# Designing a minibinder against a bacterial HxlR-type protein

## The starting design and its pose

The target was a bacterial protein containing an HxlR-type helix-turn-helix domain, and the binder was an 80-residue helical minibinder.

Target sequence: MIIDNSEMVFQIEEQQFHCAMDVTMHFIGGKWKTVVLWYLRNDKKRFSELKAHMPQITEKMLSIQLKQLEEDGLVNRVVYTSKPPLRVEYSLTEFGKTLLPLLNEIAGWGRKTGTEKGKIIKARE

Starting design: MSRRERAEAAAKAIAEAIIEWFLEKFPRLAERADEEQLRSILSLYRGLLRTAERLGLSEELKRRVREEAERAMELIRRRQ

In silico complex, binder last:
């Protein structure tokens, strides 16, 4: 997450979490689909932008999650170019957006939990 | 099943899975929680119930969320 033009993370003991949703998923054993949907909440993103936000997910796993979300009708995949290098972007569908109130509630809990059990620090320097 | 119906079912399935995760994990967290943490847990259960109502999730799931919210309220009262 970005605060005052710095990338910030939650740190709880020795572990770091890139956002409030990541804190929540740590405590409840959540699914990568939820975190992917979370990062698409405000704008479309390229694969590399999603991967950069989620350093602990492998590229293979992220590709699987995005393919499943597209097949489920929750994420759009749009190719803007017909020749290399291809520009591909992902965004939420109408039904993907129906999850946002829930995702905001659980991210809110994760934010409170991350500040109560840990601290917010700058991402790795 | 139409594409619209599949997408709606997939959204419901994700919401159900998320709520099930909280129903599995939170009772143990609540046993060790202080009053402020319990109020945070209670607030989240109320949000989960709102989602379950909005998306038309099962009555059984809604009942389980209400039961855990009531348990959290009882724990808060005992700490007063």
């Amino acid at each position: 997450m970005i605060i005052d033009n710095s990338e910030m993370v939650f740190q709880i003991e020795e572990q770091q979490f890139h956002c409030a949703m990541d804190v929540t998923m740590h405590f409840i054993g959540g699914k990568w689909k939820t975190v992917v949907l979370w990062y698409l909440r405000n704008d479309k993103k390229r694969f590399s932008e999603l991967k950069a936000h989620m350093p602990q997910i492998t590229e293979k796993m992220l590709s699987i999650q995005l393919k499943q979300l597209e097949e489920d009708g929750l994420v759009n995949r749009v190719v803007y170019t017909s020749k290399p290098p291809l520009r591909v972007e992902y965004s939420l569908t109408e039904f993907g957006k129906t999850l946002l109130p829930l995702l905001n509630e659980i991210a809110g809990w994760g934010r409170k939990t991350g500040t109560e059990k840990g601290k917010i620090i700058k991402a790795r320097e | 099943m139409s594409r619209r119906e599949r997408a709606e079912a997939a959204a419901k399935a994700i919401a159900e899975a998320i709520i099930e995760w909280f129903l599995e994990k939170f009772p143990r967290l609540a046993e060790r929680a202080d009053e402020e943490q319990l109020r945070s847990i209670l607030s989240l259960y109320r949000g989960l119930l709102r989602t379950a109502e909005r998306l038309g999730l099962s009555e059984e799931l809604k009942r389980r969320v209400r039961e855990e919210a009531e348990r959290a309220m009882e724990l808060i009262r005992r700490r007063q």

All structures and outcomes here were computed from models of the complex, not measured.

The binder met the target with two helices. The first ran from the target's Asp72, Gly73, Leu74 and Phe95, past Leu99 and Leu102, to Ile28 and Trp109. The second laid Leu44 against the target's Glu105, Ile106 and Trp109, while its Arg50 formed a salt bridge with Glu105. Each mutation was made on the best design so far and compared with it.

## Along the target's hydrophobic surface

Trial 1, Ala7Leu in the first helix, was predicted to be very harmful. The alanine had rested against the target's Gly73 and Phe95, and with leucine the binder could not be placed reliably. A methyl group can lie close to a glycine backbone, where a larger side chain probably lacks room.

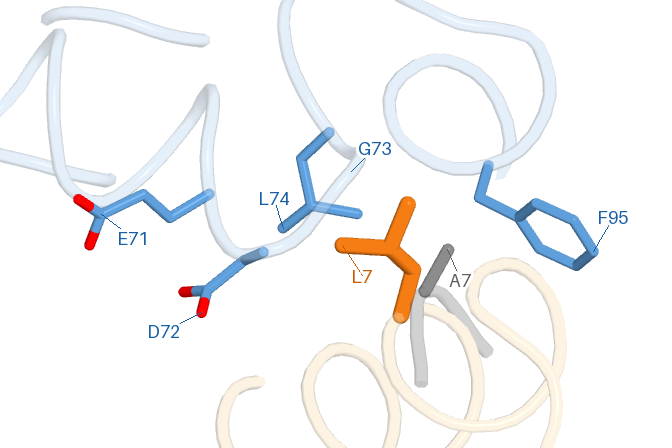
Ala7Leu laid onto the earlier pose near Gly73 and Phe95, with the old side chain gray, the new one orange and target residues blue. These views use one predicted model apiece and draw its polar contacts as dashes; the discussion ignores those that don't recur across predictions.

In trial 2, Phe22Tyr gave a far poorer predicted binder. The phenylalanine, further along the first helix, had nestled among the target's Thr24, Ile28 and Ile106; the variant had no dependable pose. Tyrosine adds only a hydroxyl, which may have been crowded or left without a hydrogen-bond partner in this largely nonpolar site.

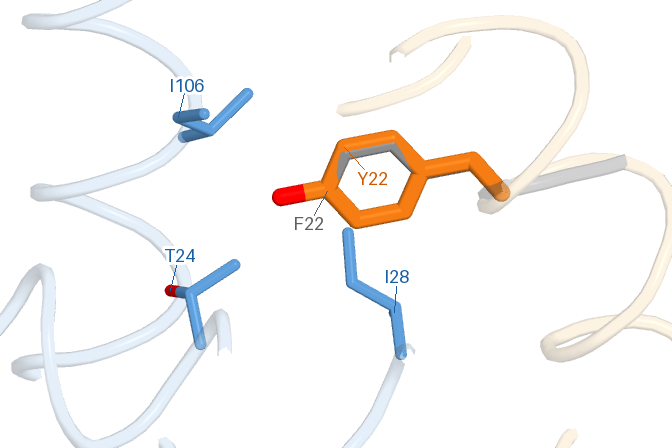
Phe22Tyr laid onto the earlier pose beside the target's Thr24, Ile28 and Ile106.

Trial 3 tested the neighbouring Trp21Ile, and predicted affinity hardly moved. Tryptophan had spread across the target's Met25, Ile28 and Lys31, whereas isoleucine reached only Ile28. The large ring apparently contributed little that a smaller side chain could not. The starting design was retained.

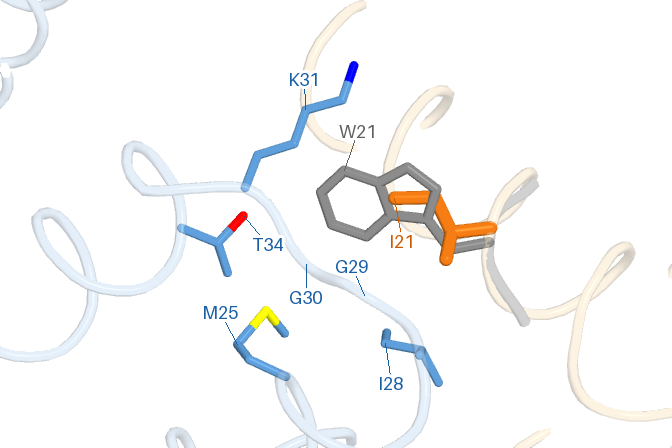
Trp21Ile near the target's Met25, Ile28 and Lys31.

With Leu48Gln in the second helix, trial 4, the modelled interface deteriorated sharply. Leucine had only grazed the target's Leu102 and Ile106, yet glutamine left the binder's placement uncertain. A polar amide may be costly beside these hydrophobic residues, or may disturb the binder's own core.

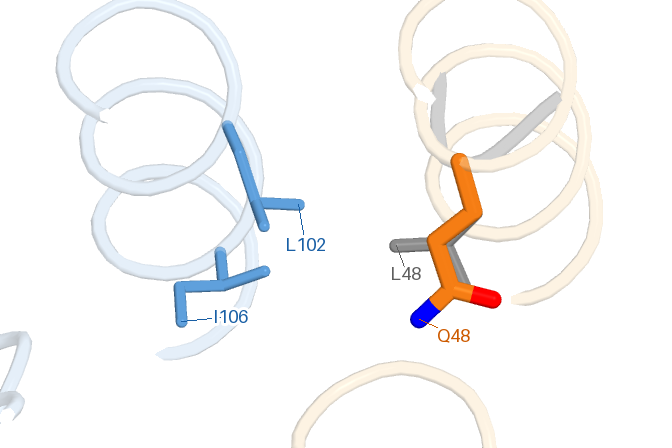
Leu48Gln laid onto the earlier pose near the target's Leu102 and Ile106.

## The first helix, from Asp72 to Trp109 of the target

The variant in trial 5, Ala10Gly, was expected to be a much weaker binder. Alanine had sat against the target's Asp72 and Leu74, while glycine kept only a faint contact with Leu74. Removing the methyl probably cost both a close fit and helix stability, since glycine makes a backbone more flexible.

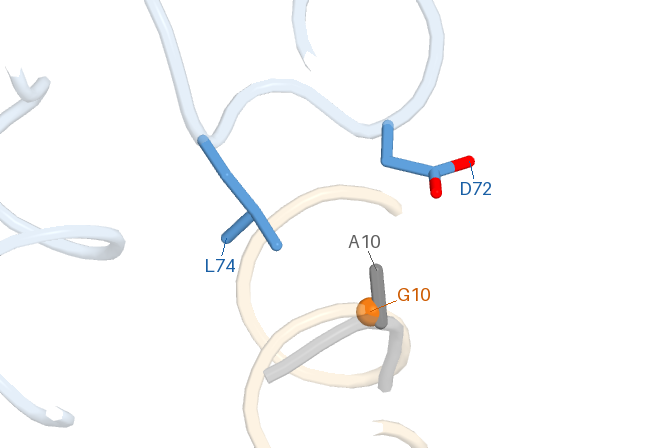
Ala10Gly beside the target's Asp72 and Leu74.

Trial 6 introduced Ala13Arg, and predicted affinity increased. Alanine had made no consistent contact with the target, but the longer arginine just reached Asp72. Although the contact was light, a positive charge near this carboxylate plausibly added attraction. This variant became the best design so far.

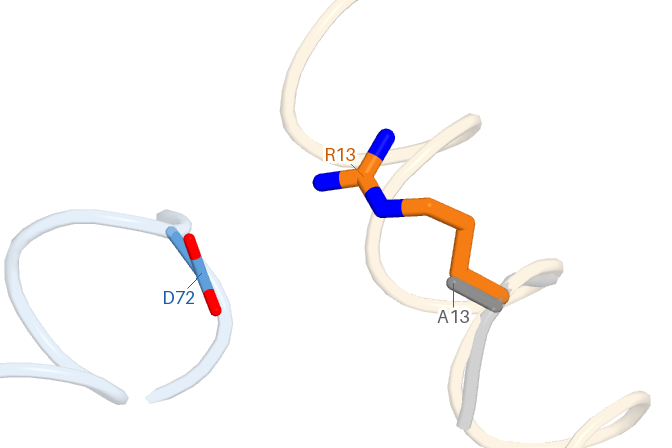
Ala13Arg near the target's Asp72.

Predicted affinity decreased steeply in trial 7, which made Phe26Tyr. Phenylalanine had leaned on the target's Trp109; tyrosine kept that contact and added a hydrogen bond to the same residue. Elsewhere, the binder's Leu44 lost contact with Glu105. Accommodating the hydroxyl may have shifted the binder, though these changes do not fully explain so large a drop.

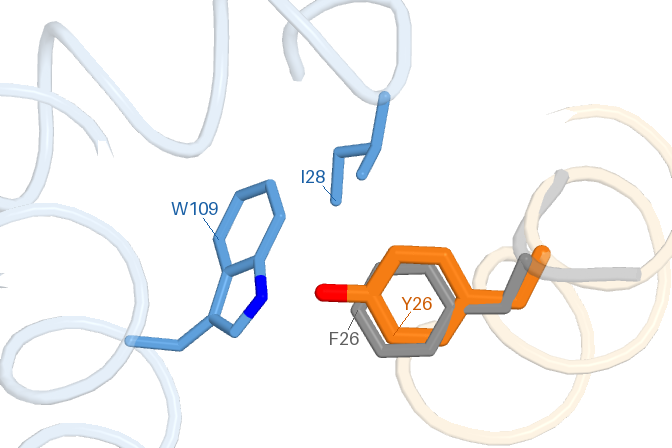
Phe26Tyr beside the target's Ile28 and Trp109.

In trial 8, Trp21Gln improved the modelled interface. In the Arg13 design, tryptophan had lain over the target's Ile28, Gly30 and Lys31. Glutamine stayed against Ile28 and hydrogen-bonded to the backbone of Ile28 and Gly29, while the binder's Phe26 also gained contact with Ile28. Since isoleucine had brought no gain here, the benefit probably came from the amide pairing with the backbone rather than from smaller size alone. Gln21 was carried forward with Arg13.

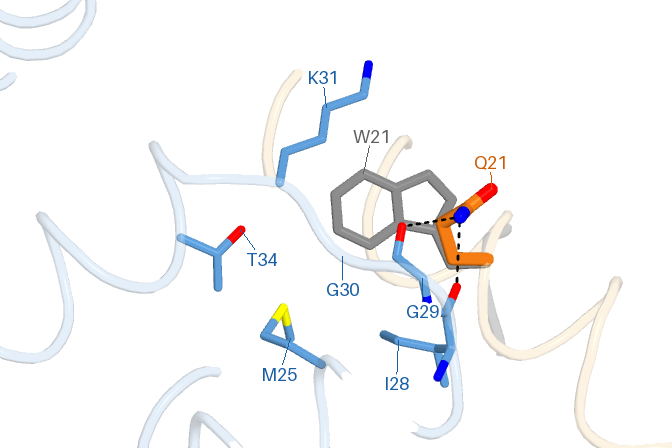
Trp21Gln beside the target's Ile28, Gly29, Gly30 and Lys31.

## The first helix at the target's Asp72–Leu74 turn

Trial 9 repeated Ala7Leu on this updated design and gave a much poorer predicted binder. This time a pose was obtained, with leucine touching the target's Phe95 but no longer Gly73. The binder's Ala10 lost Asp72 and Leu74, and its Ile14 lost Leu37. New contacts, from the binder's Ile19 to Leu102 and its Gln37 to Lys117, did not compensate. The pattern suggested that the extra bulk pushed this end of the helix away.

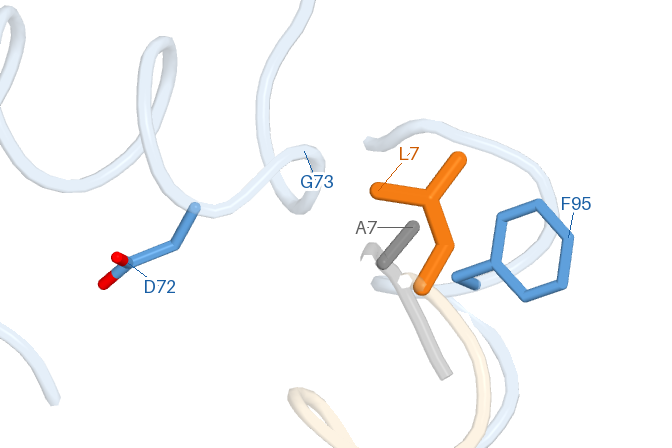
Ala7Leu near the target's Asp72, Gly73 and Phe95.

Ala10Asn, in trial 10, was predicted to be harmless but no help. Asparagine gave up alanine's contact with the target's Leu74, stayed against Asp72 and hydrogen-bonded to its backbone. Meanwhile, the binder's Ile14 lost Leu37, and Gln21 lost its bond to the Ile28 backbone. Gains and losses seemed to cancel, so the mutation was not kept. Alanine and asparagine both maintained the Asp72 contact that glycine had lacked.

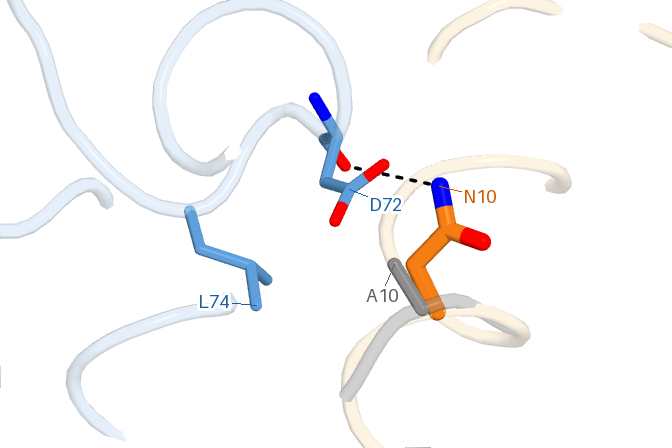
Ala10Asn beside the target's Asp72 and Leu74.

## Around the target's Trp109 and Ile106

Trial 11 placed Ser40Asn in the second helix, leaving predicted affinity essentially unchanged. Serine had hydrogen-bonded to the target's Trp109 and touched Lys112. Asparagine kept the Lys112 contact but bonded to Glu116 instead, apparently an even exchange of polar partners. Serine stayed.

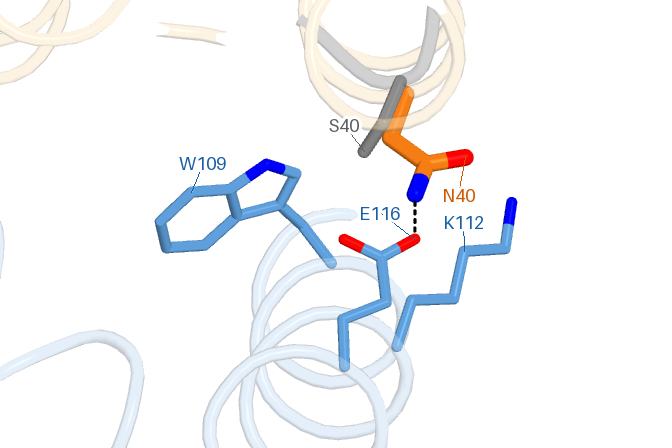
Ser40Asn among the target's Trp109, Lys112 and Glu116.

The modelled interface was about as good after Phe26Leu in trial 12. Phenylalanine had touched the target's Ile28 and Trp109, and leucine retained only Trp109. The binder's Ile18 gained Ile106 and its Phe22 gained Trp109, while Ser40 lost its hydrogen bond to Trp109. Read alongside the tyrosine result, this suggested that a nonpolar side chain mattered more here than an aromatic ring. Phenylalanine was retained.

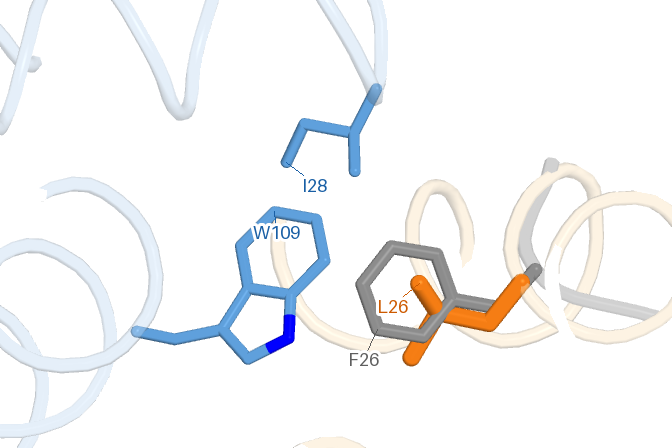
Phe26Leu beside the target's Ile28 and Trp109.

Trial 13, Ile18Leu in the middle of the first helix, yielded a comparable predicted binder. Isoleucine had contacted the target's Leu102, and leucine reached Thr34 and Ile106 as well. Either hydrophobic shape seemed to suit the site, and the wider contact did not earn leucine a place in the design.

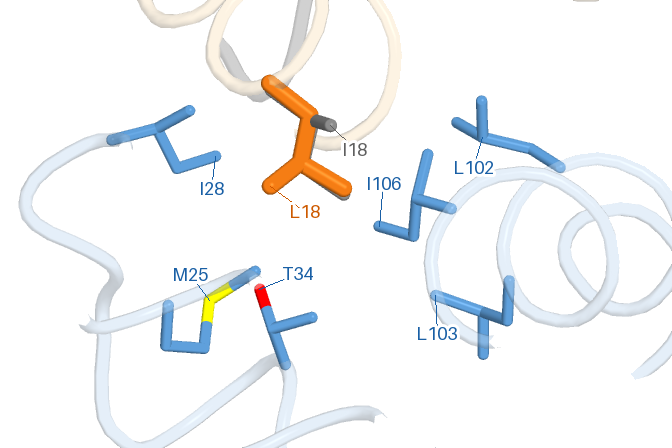
Ile18Leu near the target's Thr34, Leu102 and Ile106.

For Leu48Phe in trial 14, predicted affinity again held level. The ring settled against the target's Leu102 and Ile106, which leucine had only skimmed, and the binder's Ile18 gained Ile106. However, the binder's Phe26 lost Ile28, its Leu29 lost Trp109, and Ser40 lost its hydrogen bond. Better local filling may have been offset by those losses, and leucine was kept. Unlike glutamine, both hydrophobic residues were tolerated.

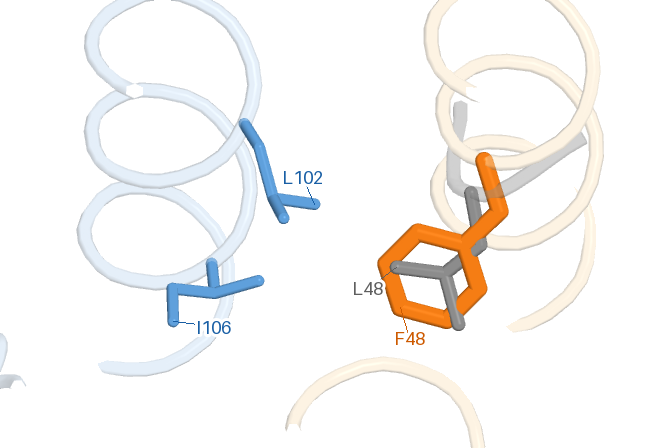
Leu48Phe against the target's Leu102 and Ile106.

## The first helix near the target's Asp72, Phe95 and Leu99

In trial 15, Arg6Phe was predicted to be neutral. Arginine had brushed the target's Asp72, and phenylalanine lay more fully against it. A nonpolar ring offers a carboxylate little, so the closer contact may simply have made up for the lost charge. The mutation was not adopted.

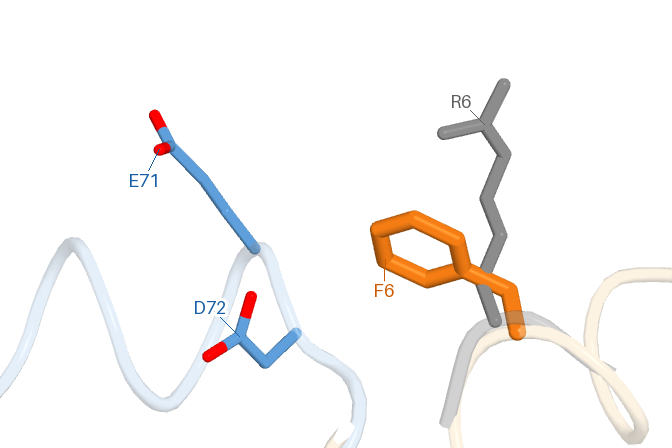
Arg6Phe near the target's Glu71 and Asp72.

Ala15Asp, tested in trial 16, was expected to make a far weaker binder. Alanine had been in marginal contact with the target's Leu99 and Leu102, and with aspartate no trustworthy pose emerged. Burying a carboxylate beside leucines probably carried a heavy cost in lost hydration, and aspartate also suits a helix poorly.

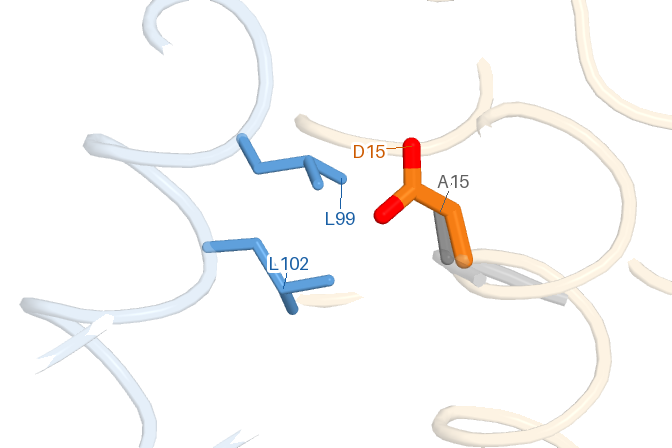
Ala15Asp laid onto the earlier pose near the target's Leu99 and Leu102.

Trial 17 made Glu8Thr, with no appreciable change in predicted affinity. Glutamate had rested along the target's Phe95, which the shorter threonine scarcely reached. That contact seemed to contribute little, and glutamate remained.

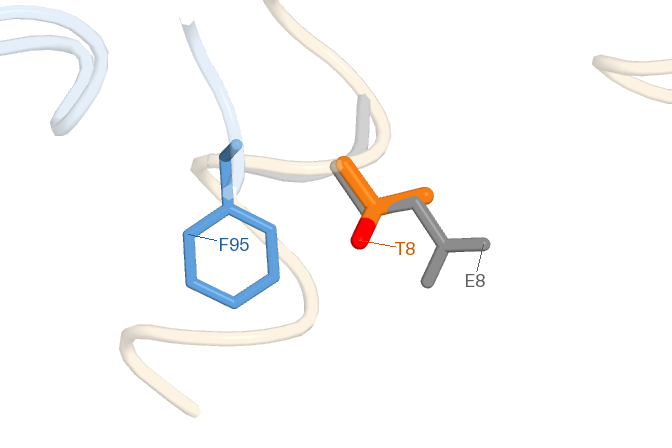
Glu8Thr beside the target's Phe95.

## The resulting complex

The best design overall came from trial 8 and carried Ala13Arg and Trp21Gln. It was a better predicted binder than the starting design, with a confidently modelled interface.

Final design: MSRRERAEAAAKRIAEAIIEQFLEKFPRLAERADEEQLRSILSLYRGLLRTAERLGLSEELKRRVREEAERAMELIRRRQ

In its final model, Arg13 formed a salt bridge with the target's Asp72, a closer pairing than in trial 6. Gln21 was hydrogen-bonded to the backbone of Ile28 and Gly29, and the binder's Arg4 paired with Glu94.

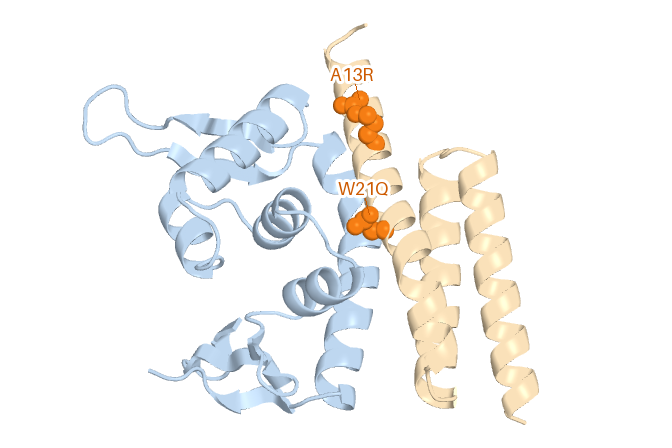
The whole final complex, with the target pale blue, the binder pale orange and side chains that differ from the start shown as orange spheres.

## What this target wants from a binder

The predictions favored a nonpolar centre facing the target's Ile28, Leu99, Leu102, Ile106 and Trp109. On the binder, that meant phenylalanine at 22, phenylalanine or leucine at 26 and 48, isoleucine or leucine at 18, and alanine at 15. Near the target's Gly73, they favored a close fit, with alanine at binder position 7 and alanine or asparagine at 10. The binder's Ile14, Leu44, Arg50, Thr51 and Arg54 also contacted the target, but were never varied.

The predicted gains came from polar groups flanking that centre: arginine at 13 facing the target's Asp72, and glutamine at 21 reaching the backbone of Ile28 and Gly29. Binder positions 6, 8 and 40 each accepted the alternative tried.

The models argued against extra bulk at 7, glycine at 10, a ring hydroxyl at 22 or 26, and a carboxylate at 15 or an amide at 48, even where the original residue had made only light contact. Added contacts and hydrogen bonds did not by themselves raise predicted affinity, especially when others were lost elsewhere.